Fitting an antibody to a bean lipid transfer protein domain

How could an antibody hold a surface where charged side chains stood among small nonpolar ones, with a loop alongside? That was the problem posed by this site on a Phaseolus vulgaris protein with a bifunctional inhibitor/plant lipid transfer protein/seed storage helical domain. Every structure and every effect on binding here was computed, not measured.

The target sequence was: MVWPTRLSEGQMPASCDEYNPLFSPCVPYLVNPDFGIPSPRCCAGAAQVFGKANNPAAIQKLCTCLVVTMPSLSFKPQKLTQLSAACKIKLLFPIDKCIKA

The starting antibody Fv, numbered sequentially along each chain, was: VH: EVQLVESGGGLVQPGGSLRLSCAASGFTSSDLDMHWVRQAPGKGLEWVAYIISDLSYTSYADSVKGRFTISADTSKNTAYLQMNSLRAEDTAVYYCARVTNPEVEPIDYWGQGTLVTVSS VL: DIQMTQSPSSLSASVGDRVTITCRASQSIGNSLAWYQQKPGKAPKLLIYSASSLQSGVPSRFSGSRSGTDFTLTISSLQPEDFATYYCQQHAGLPYTFGQGTKVEIK

Structure prediction before any mutation:
């Protein structure tokens, strides 16, 4: 599990640090194609992360952090777009647009 | 010694309310992550609700959403289930339950249960 | 939601018998399946988690296995204290869902 290691302080904006402890439980779901259900702890953290993305500046911050993180963990983009549905979290923005940018 | 003790069950009329308590002891005080699971008389087990107190995260079964509220008071190591608008089908023994190993997340500690009877 | 289909609903057996109980998940849950034992008037007790891992303090006559979405609880030699109702439960995601239960009765 390399989320925090690949995104050391020198490679990731400090503004992304609040997401690491909330999203790290989701890494087994995101990086493993055979693990198709996010854990309750993953869903709890994801709900907080996505709940913070409730205005344009917060959405852009989250998108920036996801773009930096996704290639370093080699997870499939569709797993991230499916995460909100799997956790029954109502997204206020199209997260797939962050990933495609 | 780890313990979960439920209380607050009883007889209530349809449309009424009850508040269940689950006092935890012998666990680490920083981890008040609680499930409620119920079992109707002679029937199987049904998951009801979950709280992760440090994240203010709650989740509910569809059958109770909007009527039940789970909460926690970490200073008392106690979780609560506020049950409103009770129906006959809510009649069950209510267990509080806990996960010791969050990485695999099986429920591995259960309380003794408290009976809630919803009847005219 | 993930449905858990458990069979049989009941069985009769003698002390010393080998007993198997099966549980099928409606979709892949990996190894995230638990087995519980419940005696009348008591809370469920965890026997097996992660499909095949034996909970601490549980006798080794209990074992679990997985093939795809099919899971099996085996009691290799039934003891008098094993007459109970057994439930499977997926612990892969919420809502947690349980099988209907299997009552193991004395023959």

At the outset, heavy Tyr50, heavy Glu105, light Leu94 and light Tyr96 surrounded target Pro40. Target Arg41 lay against heavy Ile52 and formed salt bridges with heavy Asp33 and Asp54. Heavy Leu55 and Tyr57 covered the helix beyond it, while light Ile2 and Ala92 met target Ile37 in the loop. This design was the first lead.

The first variant put valine in place of light Ile29 and alanine in place of light Pro95, and the current lead was by far the better predicted binder. The original residues had only grazed target Ile37 and Lys88, respectively. The variant could not be placed reliably, and such faint contacts did not explain why.

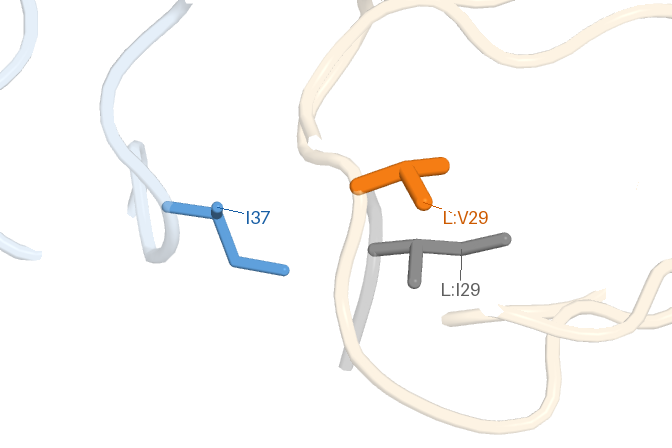
Valine (orange) in place of light Ile29 (gray), with target Ile37 (blue). Throughout, dashed lines are the polar contacts of just the one model drawn; the text goes by what most predictions agree on, which may be fewer bonds.

Leucine in place of heavy Asp33, with serine in place of light Gln27, brought essentially no change in predicted affinity, so the lead stayed. The salt bridge to target Arg41 gave way to a glancing leucine contact, and light position 27 lost its slight touch on target Ile37. That bridge seemed dispensable, at least in this pairing.

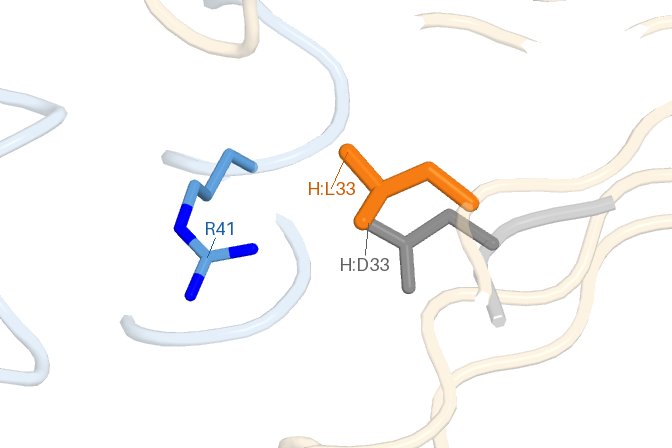
Leucine in place of heavy Asp33, with target Arg41.

For aspartate in place of light Pro95, predicted binding was far lower. Proline had brushed target Lys88, but an acid there yielded no credible complex. Both variants lacking this proline fared badly, perhaps because its rigid ring shaped the third light-chain binding loop.

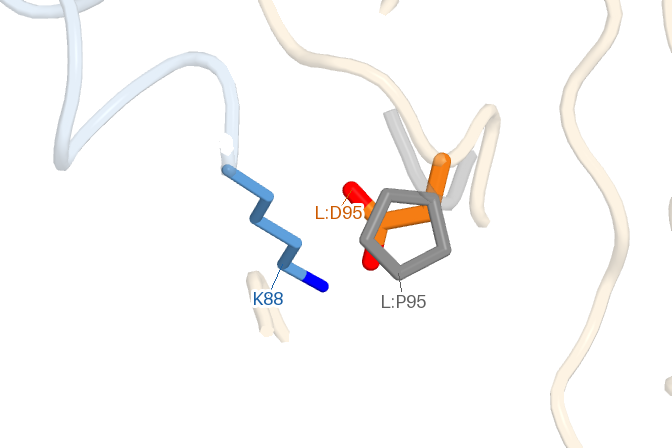
Aspartate in place of light Pro95, with target Lys88.

With leucine in place of heavy Ile52 and glutamine in place of heavy Ser56, the variant was the better predicted binder and became the current lead. Leucine still rested on target Arg41, glutamine gave up serine's faint contact with target Gln48, and heavy Pro102 now also met the arginine. Better packing there may have helped, though neither mutation was tested alone.

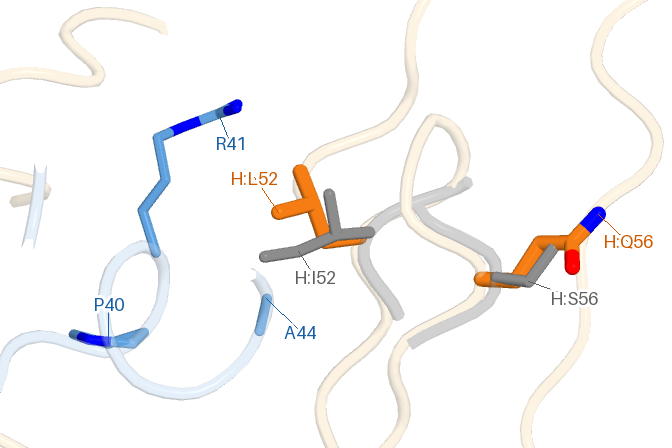
Leucine and glutamine in place of heavy Ile52 and Ser56, with target Pro40, Arg41 and Ala44.

Arginine in place of heavy Leu52 gave a large loss in predicted affinity. Leucine had lain against target Arg41, and now no dependable binding geometry emerged. Putting one positive charge beside another was a likely cause.

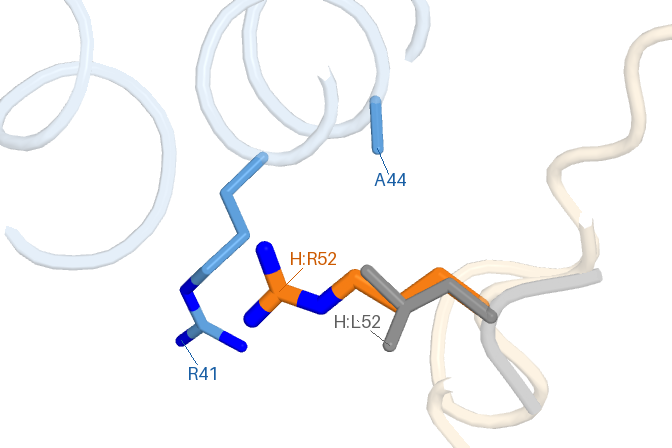
Arginine in place of heavy Leu52, with target Arg41 and Ala44.

For isoleucine in place of heavy Pro102, predicted binding was higher, and the mutation was kept. Both residues leaned on target Arg41, while light Ile2 lost its packing with target Ile37. Isoleucine may have fitted the arginine's hydrocarbon stem better, but the contacts did not settle this.

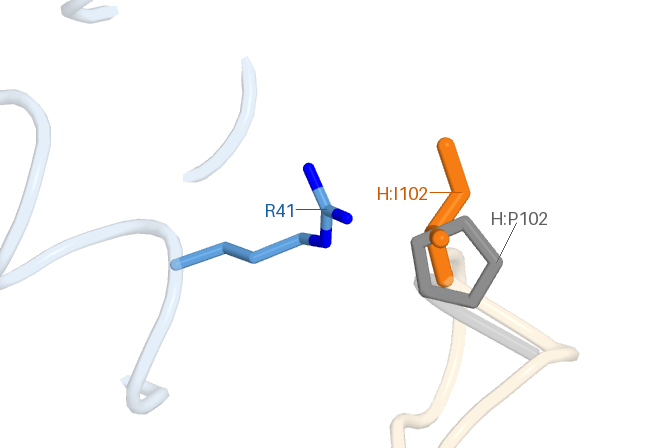
Isoleucine in place of heavy Pro102, with target Arg41.

Against a variant with aspartate in place of both heavy Ile102 and heavy Glu105, the current lead was expected to bind far better. Isoleucine had covered target Arg41. Glutamate had pressed against target Pro40 and Arg41 and hydrogen-bonded to Ser39 and the Arg41 backbone. With both changed, the antibody's placement became uncertain.

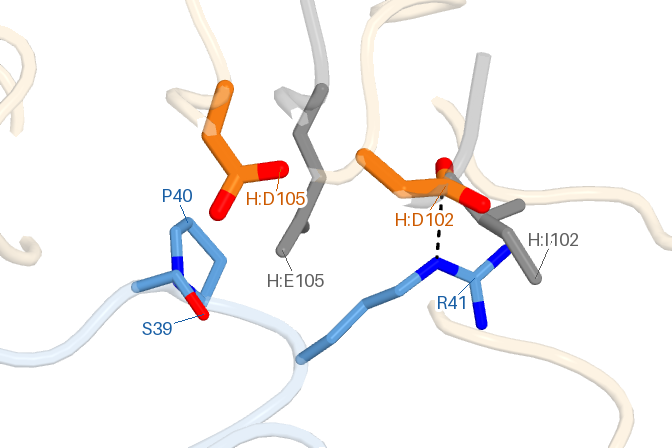
Aspartates in place of heavy Ile102 and Glu105, with target Ser39, Pro40 and Arg41.

Aspartate in place of heavy Glu105 alone also brought a large loss in computed affinity, again without a trustworthy complex. The charge was the same, but the side chain was one carbon shorter. Glutamate's reach to target Ser39 and the Arg41 backbone apparently mattered.

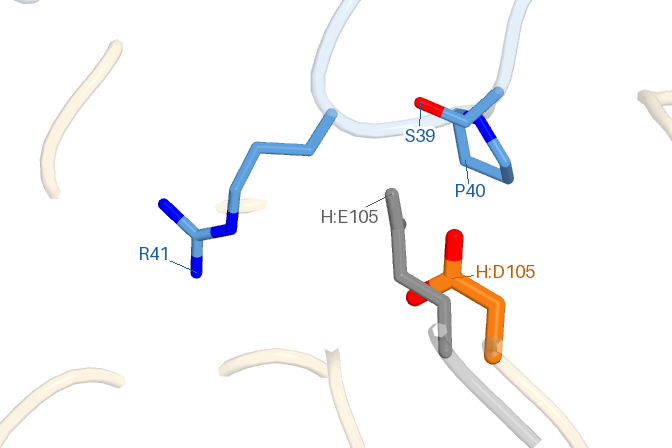
Aspartate in place of heavy Glu105, with target Ser39, Pro40 and Arg41.

For phenylalanine in place of heavy Leu52, modelled binding was lower. The ring kept leucine's contact with target Arg41 and added Ala44, and light Ile2 regained target Ile37. These additions did not explain the loss; possibly the rigid ring fitted less comfortably.

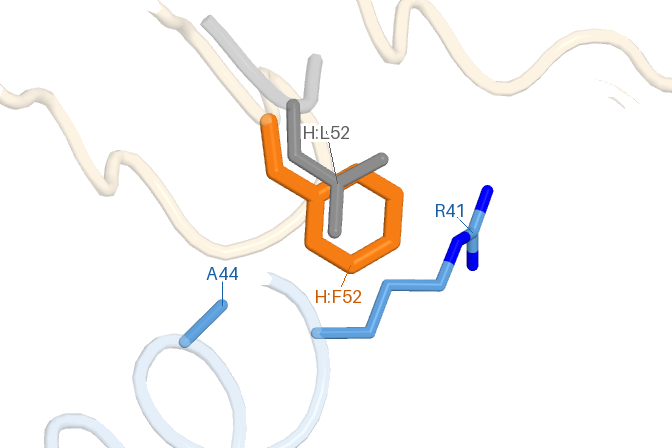
Phenylalanine in place of heavy Leu52, with target Arg41 and Ala44.

The next variant had isoleucine in place of heavy Leu52 and aspartate in place of heavy Tyr57, and the current lead was much the better predicted binder. Isoleucine stayed on target Arg41. Tyrosine had spanned target Cys43, Ala44 and Ala47, whereas aspartate reached only Ala44. A small charged group probably suited that nonpolar patch poorly, although the reversion may have contributed.

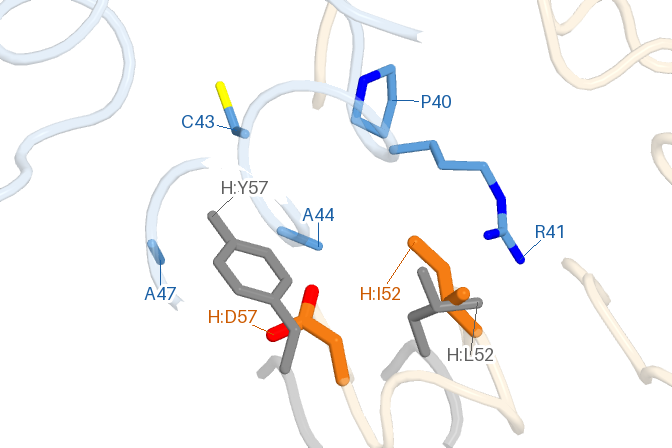
Isoleucine and aspartate in place of heavy Leu52 and Tyr57, with target Arg41, Cys43, Ala44 and Ala47.

Isoleucine in place of heavy Leu52, with arginine in place of heavy Leu55, gave a loss in predicted affinity. Isoleucine again met target Arg41. The new arginine retained packing with target Leu22 and Gln48, but lost Ala44 and the backbone hydrogen bond to Gln48. It also approached target Arg41, so repulsion was plausible, though its effect could not be separated from the reversion's.

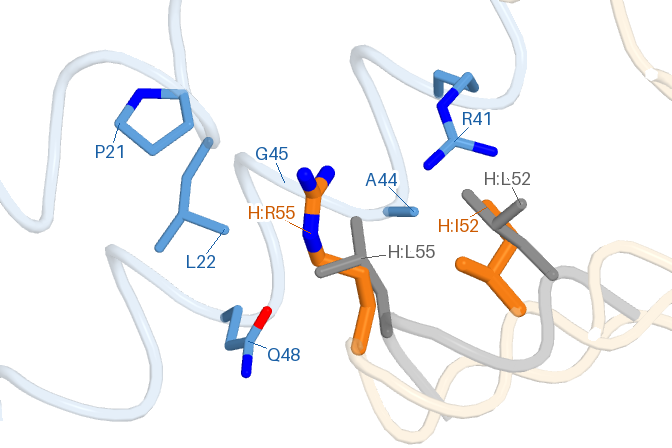
Isoleucine and arginine in place of heavy Leu52 and Leu55, with target Leu22, Arg41, Ala44 and Gln48.

For leucine in place of heavy Tyr57, computed binding was far lower. The ring lying across target Cys43, Ala44 and Ala47 was gone, and no convincing arrangement emerged. Being nonpolar seemed insufficient here without tyrosine's broad, flat face.

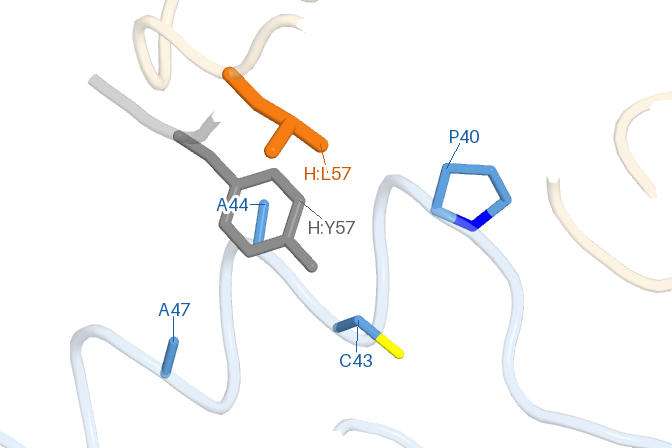
Leucine in place of heavy Tyr57, with target Pro40, Cys43, Ala44 and Ala47.

With serine in place of light Gly30, the variant was the better predicted binder and took over as lead. Glycine had made no consistent contact. Serine nestled against target Asp34 and Phe35, with a backbone-to-backbone hydrogen bond to Asp34. Light Ser28 also gained hydrogen bonds to that aspartate, and light Ile2 returned to target Ile37 as light Ala92 eased away. Being less flexible than glycine, serine may have steadied its loop for this pairing.

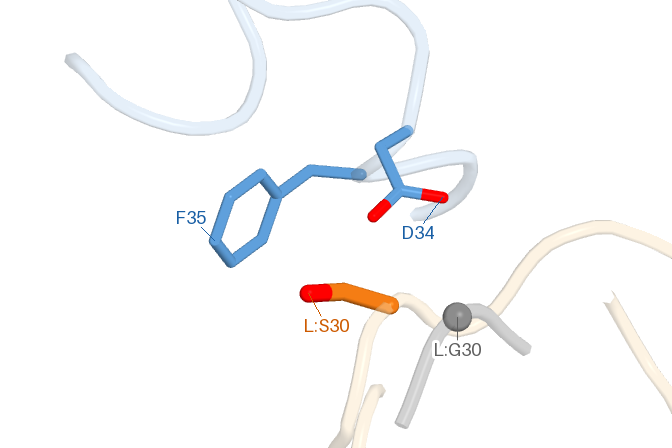
Serine in place of light Gly30, with target Asp34 and Phe35.

Glutamate in place of heavy Leu52 produced a large loss in predicted affinity. It formed no salt bridge with target Arg41, instead trading leucine's packing there for Ala44. Hydrogen bonds from heavy Leu55 and light Ser28 also disappeared. This position appeared to need nonpolar contact with the arginine more than an opposite charge.

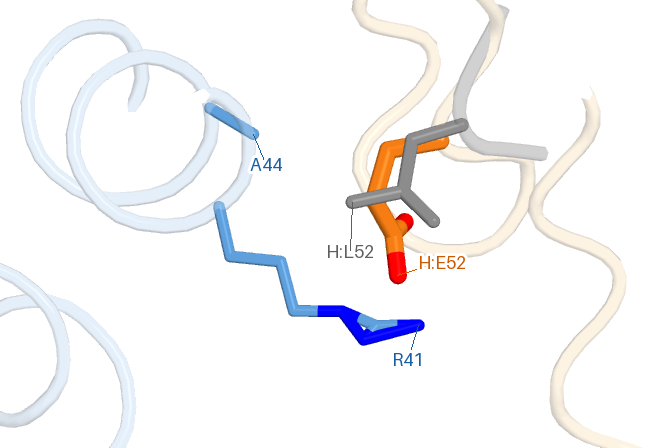
Glutamate in place of heavy Leu52, with target Arg41 and Ala44.

For leucine in place of light Ala92, predicted binding was about steady, and the lead was unchanged. Alanine had skimmed target Ile37 through Pro40. Leucine settled against target Phe35 and Ile37, but light Ser28 lost its hydrogen bonds to target Asp34, so the effects may have cancelled.

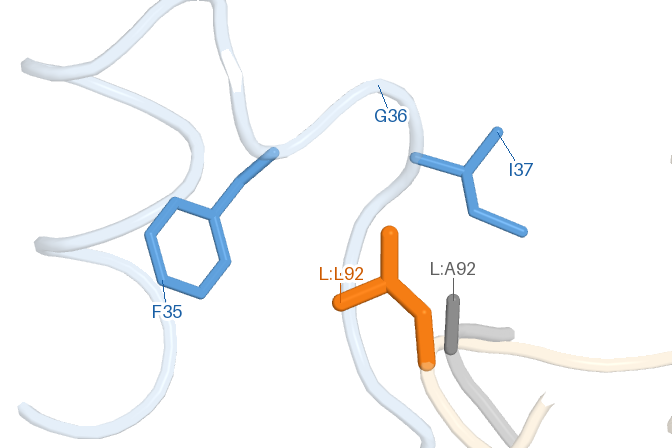
Leucine in place of light Ala92, with target Phe35, Gly36 and Ile37.

Compared with a variant carrying serine in place of heavy Tyr50 and leucine in place of light Gly93, the current lead was predicted to bind far better. Serine lost tyrosine's hold on target Pro40. Glycine had lightly touched target Ile37 through Pro40, whereas leucine met Lys88. The antibody shifted, and heavy Tyr57 left target Cys43 and Ala47. The missing ring, the added bulk or both could have been responsible.

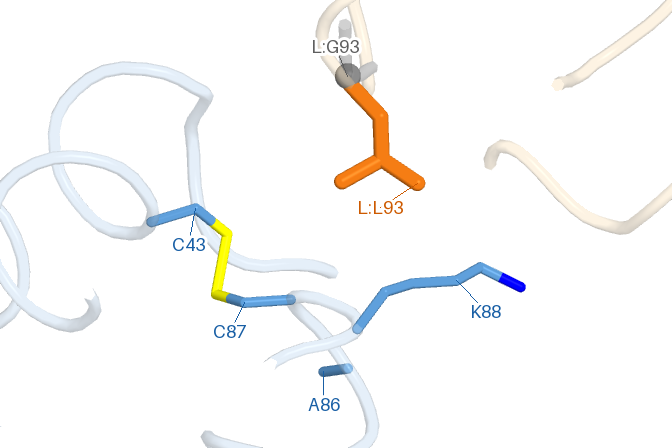
Leucine in place of light Gly93, with the old binder overlaid on the new pose, beside target Cys43, Ala86, Cys87 and Lys88.

Arginine in place of light Ser30 gave a loss in modelled affinity. It kept contact with target Phe35, added Asn32 and formed a salt bridge with Asp34, but serine's backbone hydrogen bond vanished. Light Arg66 lost its own bridge to target Asp34, and light Ser28 lost hydrogen bonds to target Asp34 and Gly36. The new charge pair seemed to displace a better network.

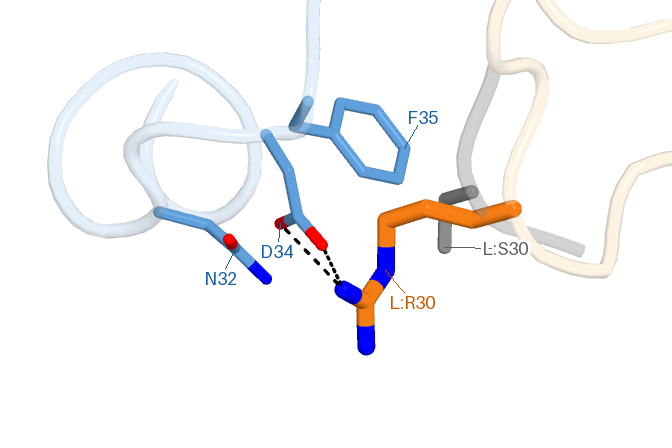
Arginine in place of light Ser30, with target Asn32, Asp34 and Phe35.

The best design overall therefore carried heavy Leu52, Gln56 and Ile102, together with light Ser30. It was predicted to bind far better than the start, with a confidently modelled interface.

Its sequence was: VH: EVQLVESGGGLVQPGGSLRLSCAASGFTSSDLDMHWVRQAPGKGLEWVAYILSDLQYTSYADSVKGRFTISADTSKNTAYLQMNSLRAEDTAVYYCARVTNIEVEPIDYWGQGTLVTVSS VL: DIQMTQSPSSLSASVGDRVTITCRASQSISNSLAWYQQKPGKAPKLLIYSASSLQSGVPSRFSGSRSGTDFTLTISSLQPEDFATYYCQQHAGLPYTFGQGTKVEIK

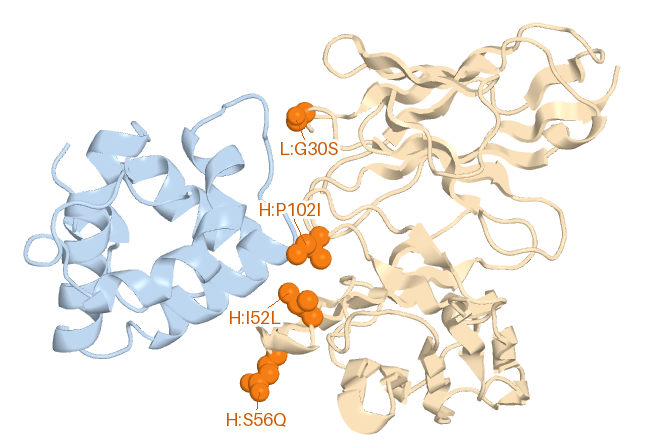
The whole final complex, with the target pale blue, the binder pale orange and the side chains changed from the start as orange spheres.

Taken together, the predictions favored aliphatic side chains against target Arg41, with leucine at heavy 52 and isoleucine at heavy 102, and the full reach of heavy Glu105 toward target Ser39. Along the helix, they favored the aromatic face of heavy Tyr57, with heavy Leu55 nearby. The best design also kept heavy Tyr50, light Leu94 and light Tyr96 around target Pro40. At the target loop from Asp34 to Gly36, the preference was for small, hydrogen-bonding residues, light Ser28 and Ser30.

The predictions went against either charge or a phenyl ring at heavy 52, a shorter acid at heavy 105, arginine at light 30, and the replacements tried for heavy Tyr57 and light Pro95. Added packing or a new salt bridge brought no predicted benefit when it came at the expense of existing hydrogen bonds.